Client: An arginine juts from a helix amid the largely helical site on HmoA, a heme-degrading monooxygenase from Actinomycetes. What does an antibody Fv need to bind there?

The target sequence is: MIRHIVLFKLAADDDAQRRDDAHEIAARLTALETQIPGIQSIRVDRDLGLVDGHWDVALVSEHDDNAALEAYQVHPAHKEAAAFIATVISDRAVVDYSI

The starting Fv is: VH: EVQLVQSGAEVKKPGSSVKVSCKASGGIFHGLTISWVRQAPGQGLEWMGVIIIAPGTTNYAQKFQGRVTITADESTSTAYMELSSLRSEDTAVYYCARVLFGDLSARSWGQGTLVTVSS VL: NFMLTQPHSVSESPGKTVTISCTRSSGSITSNYVQWYQQRPGSAPTTVIYENKDRASGVPDRFSGSIDSSSNSASLTISGLKTEDEADYYCQSYDSSTKTAVFGGGTKLTVL

Here is the predicted structure of the unmutated complex.
């Protein structure tokens, strides 16, 4: 099983806008669970906001194998979510590992 | 903050169509979700439908399915709502709202557009 | 498919506290967030509460939202009532099965 972790930095400076953007990222990514077959789990959570320099939002998903992860990433619904996310983030980072 | 400015009031005859515009500013239009909500005189708010600008998907309240069309023009940052086969019961103030995708909660409202349907 | 039911009107004196209820007809009130909008006469609505209890920017802390799962309802509470609070108030939630917004019928608040 593959665990896929993505961290996002929000682009906006305004606190209300940042909150809305984080919720929108979470809503669009968690909606994929019912749209894309083969996702074993998906969870999106906001950082506690207690430490300067922390990233803002974390995605944790689990997939059966690397082929399932690739199928998830190229799926049209994922591409649509990624297009939205690109409008509200300044950076992302990715780690994939076996469990 | 997103600001929404709507087109002016219209007087229409029964059986005709109306197209109301909603120009957005103060955000990245491509990332917006826009709902349309109407309010008949002395009545409550009635949700009509939504457009998710990226990728351009729409969803309409069942009551308006087949009569309402919501569109967007990214080159002008403008959403449109067209209501066809107008009846006197369609006399209302029509609002656009910038909403969140996840729960359609409004964060900004347009000023409203009065549409009067009379013979 | 569910409805949100609000009292048609409520009234209270300046300085007092009023609570406006919003009852969900089927499914749980906790399934989706509840928003509250204020509409003064002749004006567009403005958002006062989103996500059950969070105040929109510029909204005084005397406005609060809450959820009561036992009565399957949301509430907007306004303390220290002022004459400028006289308005119509609407609750709104989301129907995830149809992907639609559902509005309550509205409550007219009179400050006497």

Consultant: Every structure and outcome here is a model's prediction, untested by experiment. That arginine is Arg28. Binder residues carry HC or LC, for heavy or light chain, and unlabelled residues are the target's. Numbering runs sequentially along each chain, not by an antibody scheme. Each design is compared with the parent sequence, the best one so far.

Client: What does HC T33R/L100V do to affinity?

Consultant: It lowers predicted affinity. In the parent, HC Thr33 in CDR-H1 grazes Arg28, and HC Leu100 in CDR-H3 rests against Asp20 and Glu24. The variant cannot be placed reliably. Charge repulsion from Arg28 or the shorter reach of valine could be responsible, but the two can't be separated.

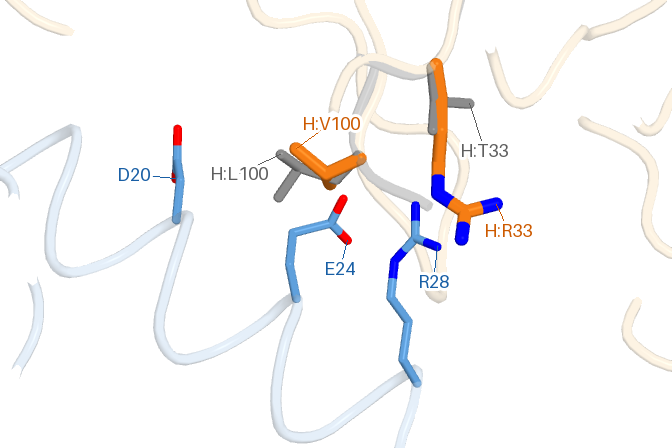
HC T33R/L100V overlaid on the parent's pose near Asp20, Glu24 and Arg28, with old side chains gray, new ones orange and target residues blue. Only one of the repeated predictions is pictured each time, with dashes for its possible hydrogen bonds; only those that persist from model to model count as bonds in the text.

Client: Does HC P55L strengthen or weaken the complex?

Consultant: It weakens the modelled complex. HC Pro55 in CDR-H2 lies against Glu80, and with leucine the binding geometry is uncertain, so the contacts offer no explanation.

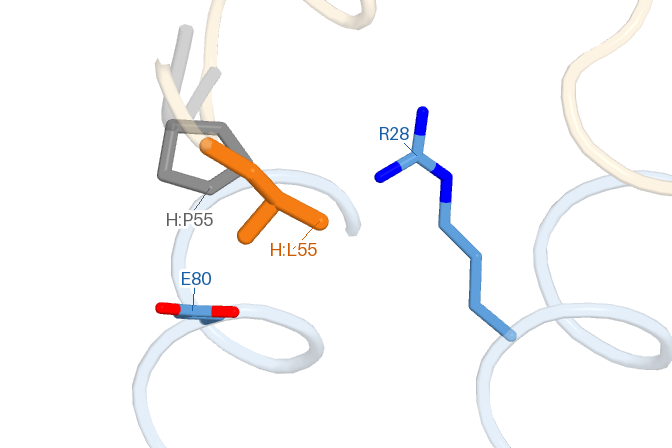
HC P55L overlaid on the parent's pose, with Arg28 and Glu80.

Client: Is the HC R107Q version a better binder than the parent sequence?

Consultant: No, it's predicted to be poorer. HC Arg107 in CDR-H3 presses against Asp20 and forms a salt bridge with it. The variant has no dependable pose, but neutral glutamine cannot supply that charge pairing, which probably accounts for the loss.

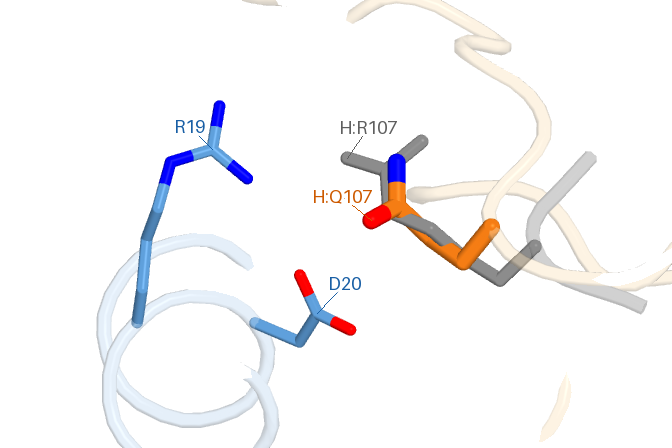
HC R107Q beside Arg19 and Asp20.

Client: Is binding enhanced by LC E51H?

Consultant: No, predicted binding is diminished. LC Glu51 in CDR-L2 makes a salt bridge with Arg19 and a hydrogen bond to His23. Where the histidine would sit is unclear. A negative charge may simply suit this arginine-bearing edge of the site better.

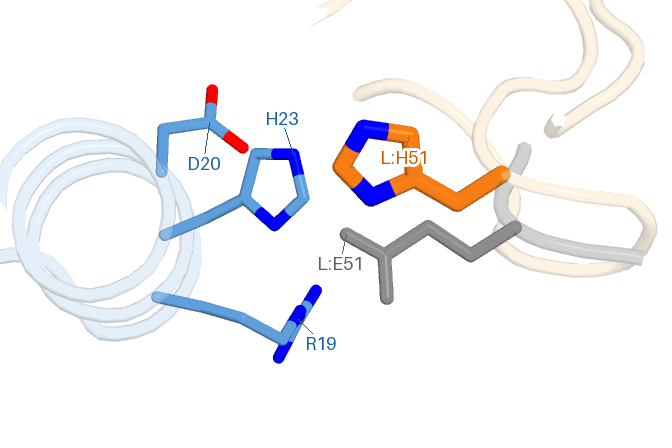
LC E51H with Arg19, Asp20 and His23.

Client: What does HC G31H do to affinity?

Consultant: It raises predicted affinity greatly, and this design becomes the parent sequence. HC Gly31 in CDR-H1 only brushes Arg28, Phe84 and Thr87. Histidine settles against Ala83 and Phe84 and gains a backbone hydrogen bond to Arg28, so its ring seems to fill space that glycine leaves empty.

Elsewhere, HC Phe101 reaches Ala31, and HC Asp103 and LC Tyr33 meet His23. Meanwhile HC Pro55 loses touch with Glu80, and LC Glu51 loses its salt bridge to Arg19.

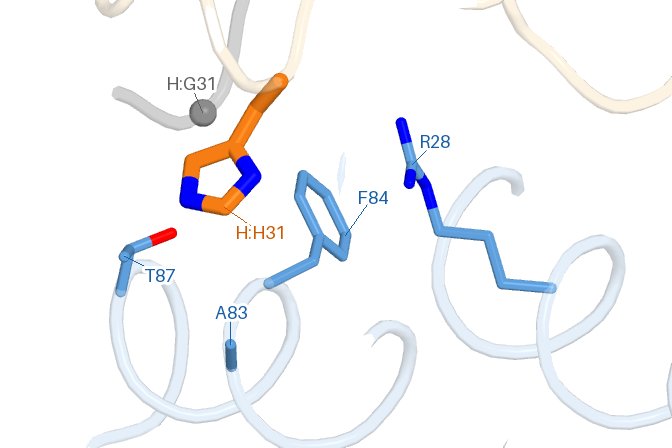
HC G31H among Arg28, Ala83, Phe84 and Thr87.

Client: On this parent, does HC P55L strengthen or weaken the complex?

Consultant: It strengthens the modelled complex and is carried forward. Proline now has no stable target contact, whereas leucine reaches Glu80. An unfavorable approach between the negative charges of LC Glu51 and Asp20 also disappears. The same mutation hurts the starting design, so its value depends on HC His31, perhaps through a shift in how the loops sit.

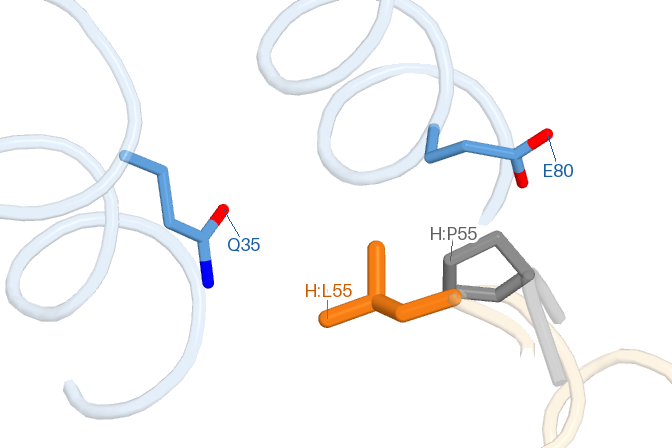
HC P55L with Gln35 and Glu80.

Client: Is the HC A54R/L100Q version a better binder than the parent sequence?

Consultant: No, it's expected to be far poorer. HC Ala54 in CDR-H2 skims Glu80, while HC Leu100 lies across Asp20, His23 and Glu24. No trustworthy pose emerges for the variant. Arginine may be repelled by nearby Arg28, and glutamine may cover the helix less well than leucine, but neither is tested alone.

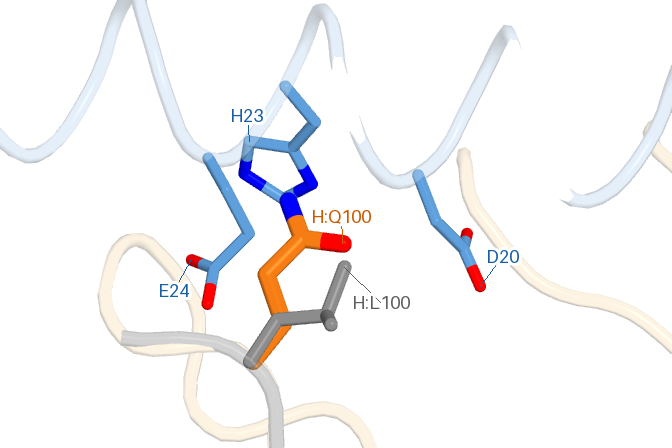
HC L100Q overlaid on the parent's pose, with Asp20, His23 and Glu24.

Client: Is binding enhanced by HC G102L?

Consultant: No, computed binding is sharply diminished. HC Gly102 in CDR-H3 lightly touches His23, Glu24 and Ala27, and the leucine version finds no convincing placement. The loop probably passes too close to the helix for a bulky side chain, or needs glycine's backbone freedom.

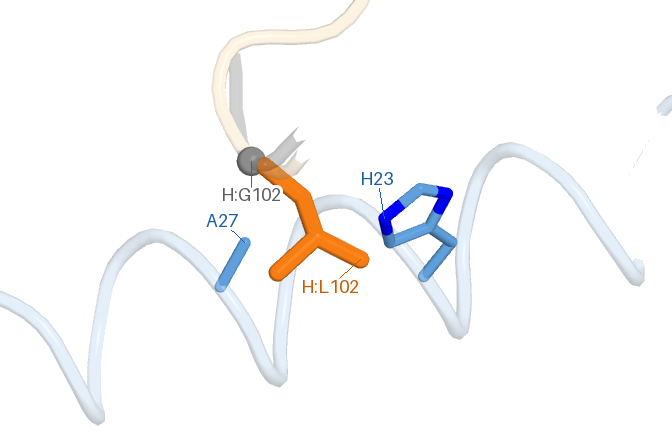
HC G102L overlaid on the parent's pose, with His23 and Ala27.

Client: What does HC F101W do to affinity?

Consultant: It lowers predicted affinity a great deal. HC Phe101 in CDR-H3 nestles against Ala27, Arg28 and Ala31, with a backbone hydrogen bond to Glu24. Tryptophan retains only the Arg28 contact, suggesting that its larger ring cannot settle over the two alanines.

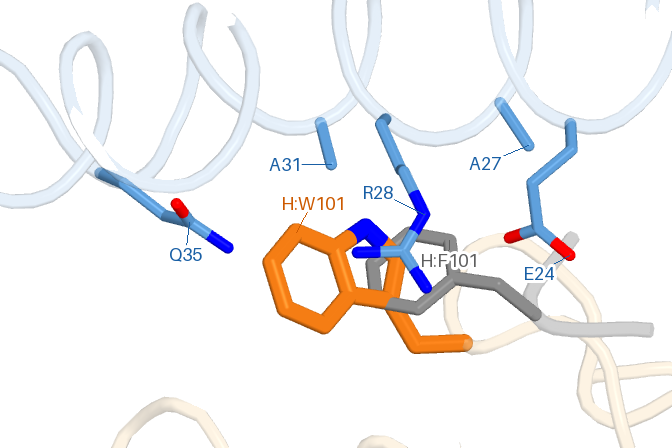
HC F101W with Glu24, Ala27, Arg28, Ala31 and Gln35.

Client: Does HC F101L strengthen or weaken the complex?

Consultant: It does neither in the model, so the parent keeps phenylalanine. Leucine preserves the Glu24 hydrogen bond and the packing against Ala27 and Arg28. It misses Ala31, while HC Gly102 gains a backbone hydrogen bond to His23. An aromatic ring appears dispensable here.

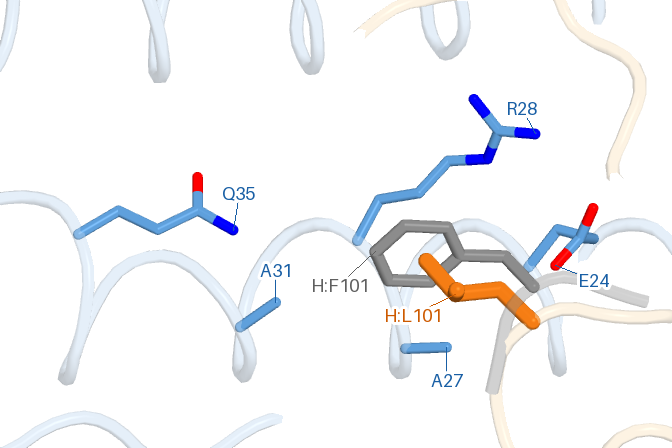
HC F101L with Glu24, Ala27, Arg28, Ala31 and Gln35.

Client: Is the HC F101I/S105G version a better binder than the parent sequence?

Consultant: No, it's predicted to be much poorer. HC Ser105 in CDR-H3 has no lasting target contact, and the variant's pose is too uncertain to show whether isoleucine keeps any of the contacts of HC Phe101. Isoleucine branches next to the backbone and may fit where leucine does only with strain, or glycine may loosen the loop. Either or both could matter.

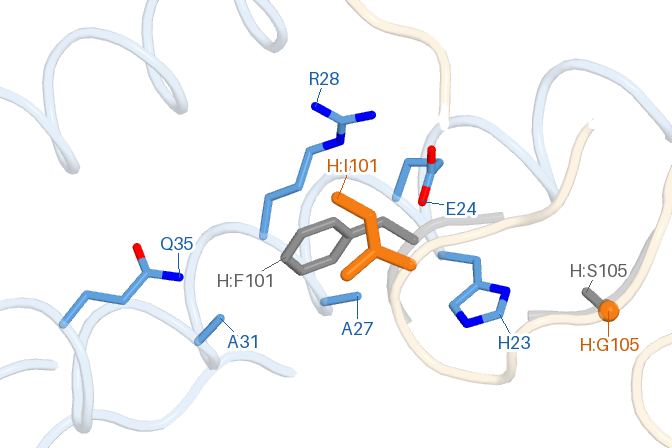
HC F101I/S105G overlaid on the parent's pose, with His23, Glu24, Ala27, Arg28, Ala31 and Gln35.

Client: Is binding enhanced by HC A54F/LC Y50N?

Consultant: Yes, predicted binding is enhanced, and both mutations join the parent sequence. Where HC Ala54 hardly reaches Glu80, phenylalanine lies against both Arg28 and Glu80. In the framework, LC Tyr50 has glancing contact with Ala16, Arg19 and Asp20, and asparagine makes none that persists. HC His30 also gains packing against Glu80, while LC Glu51 loses its hydrogen bond to His23. The new ring is a plausible contributor, but the credit belongs to the pair.

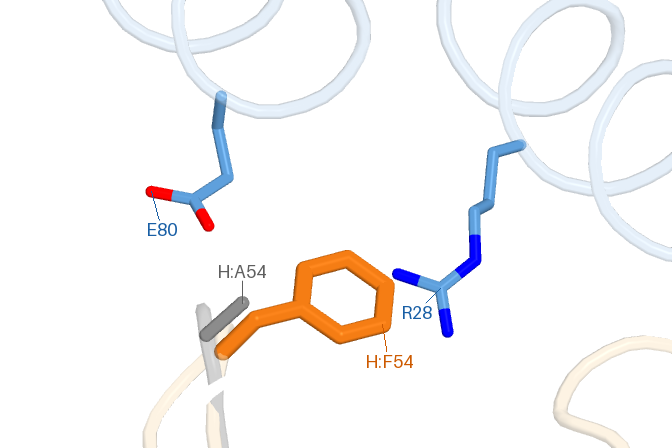
HC A54F with Arg28 and Glu80.

Client: What does HC F54K do to affinity?

Consultant: It lowers computed affinity steeply. The ring that covers Arg28 and Glu80 is gone, and no reliable pose remains. Lysine could in principle pair with Glu80, but it would bring positive charge near Arg28. A flat, neutral surface seems to suit this spot better.

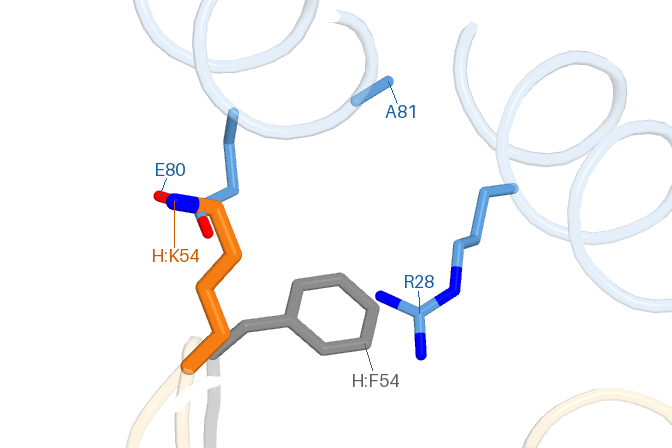
HC F54K overlaid on the parent's pose, with Arg28, Glu80 and Ala81.

Client: Does HC F54R/L100S strengthen or weaken the complex?

Consultant: It greatly weakens the predicted complex. It removes both the ring against Arg28 and Glu80 and the leucine against Asp20, His23 and Glu24, leaving the new contacts unresolved. The blame can't be divided, though the result fits the idea that these charged target side chains also offer carbon surfaces for nonpolar packing.

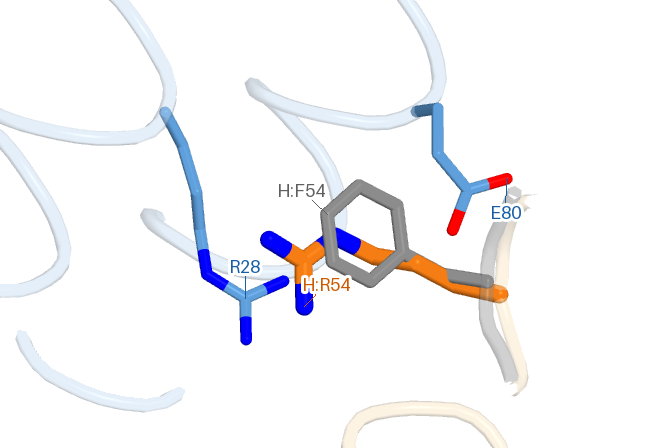
HC F54R overlaid on the parent's pose, with Arg28 and Glu80.

Client: Is the HC H31A version a better binder than the parent sequence?

Consultant: No, it's modelled as poorer. Alanine keeps the backbone hydrogen bond to Arg28 but gives up Phe84, and LC Glu51 regaining its hydrogen bond to His23 doesn't compensate. This suggests that the histidine ring contributes in its own right.

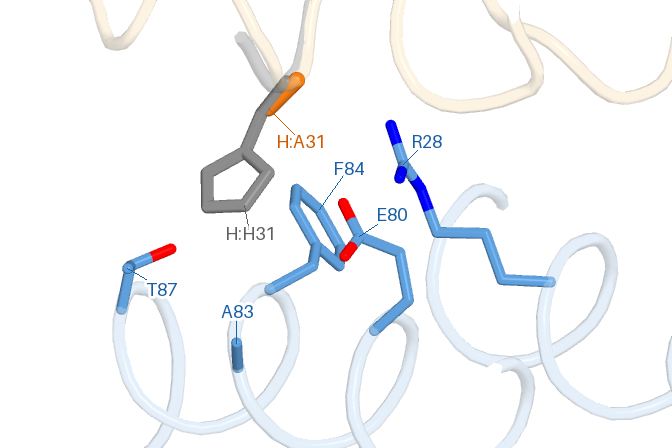
HC H31A with Arg28, Glu80, Ala83, Phe84 and Thr87.

Client: Is binding enhanced by HC D103H?

Consultant: No, predicted binding is severely diminished. HC Asp103 in CDR-H3 leans on His23, and histidine keeps that contact and adds a hydrogen bond, so the local contacts don't explain the drop. LC Glu51 does lose a salt bridge it makes with Arg46 in the parent, which may contribute.

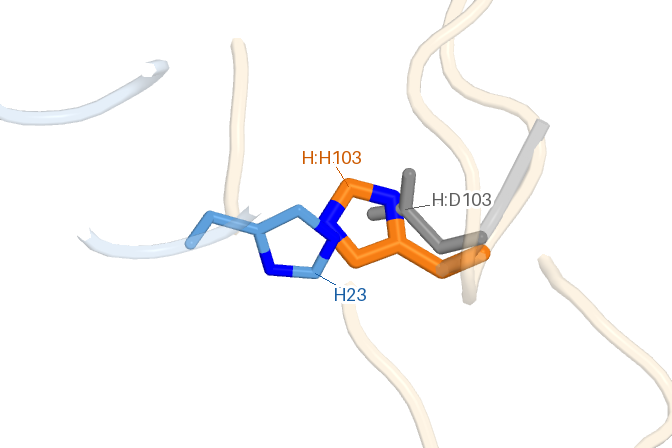
HC D103H beside His23.

Client: Which design is best overall?

Consultant: The one carrying HC G31H/A54F/P55L and LC Y50N. It is predicted to bind far better than the start, and its interface is modelled with confidence.

Its sequence is: VH: EVQLVQSGAEVKKPGSSVKVSCKASGGIFHHLTISWVRQAPGQGLEWMGVIIIFLGTTNYAQKFQGRVTITADESTSTAYMELSSLRSEDTAVYYCARVLFGDLSARSWGQGTLVTVSS VL: NFMLTQPHSVSESPGKTVTISCTRSSGSITSNYVQWYQQRPGSAPTTVINENKDRASGVPDRFSGSIDSSSNSASLTISGLKTEDEADYYCQSYDSSTKTAVFGGGTKLTVL

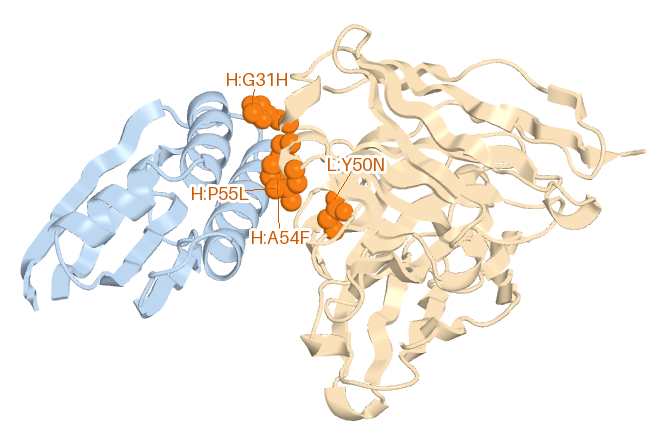
The whole final complex, with the target pale blue, the binder pale orange and side chains that differ from the start as orange spheres.

Client: So what does this target want from a binder?

Consultant: The predictions favor surrounding Arg28 with well-fitting, uncharged side chains: histidine at HC 31 reaching Phe84, phenylalanine at HC 54 spanning to Glu80, and phenylalanine or leucine at HC 101 over Ala27. Leucine at HC 55 helps once HC His31 is present, although it has no clear contact in the final complex.

Along the helix bearing His23, they favor keeping HC Gly102, HC Asp103 and HC Leu100, the last judged only from paired mutations. Charge pairing completes the interface: HC Arg107 with Asp20, LC Glu51 with Arg46, and the never-varied LC Asp54 with Arg19.

They disfavor positive charge at HC 54, tryptophan at HC 101, bulk at HC 102, shrinking HC His31, and giving up the charges at HC 103, HC 107 or LC 51.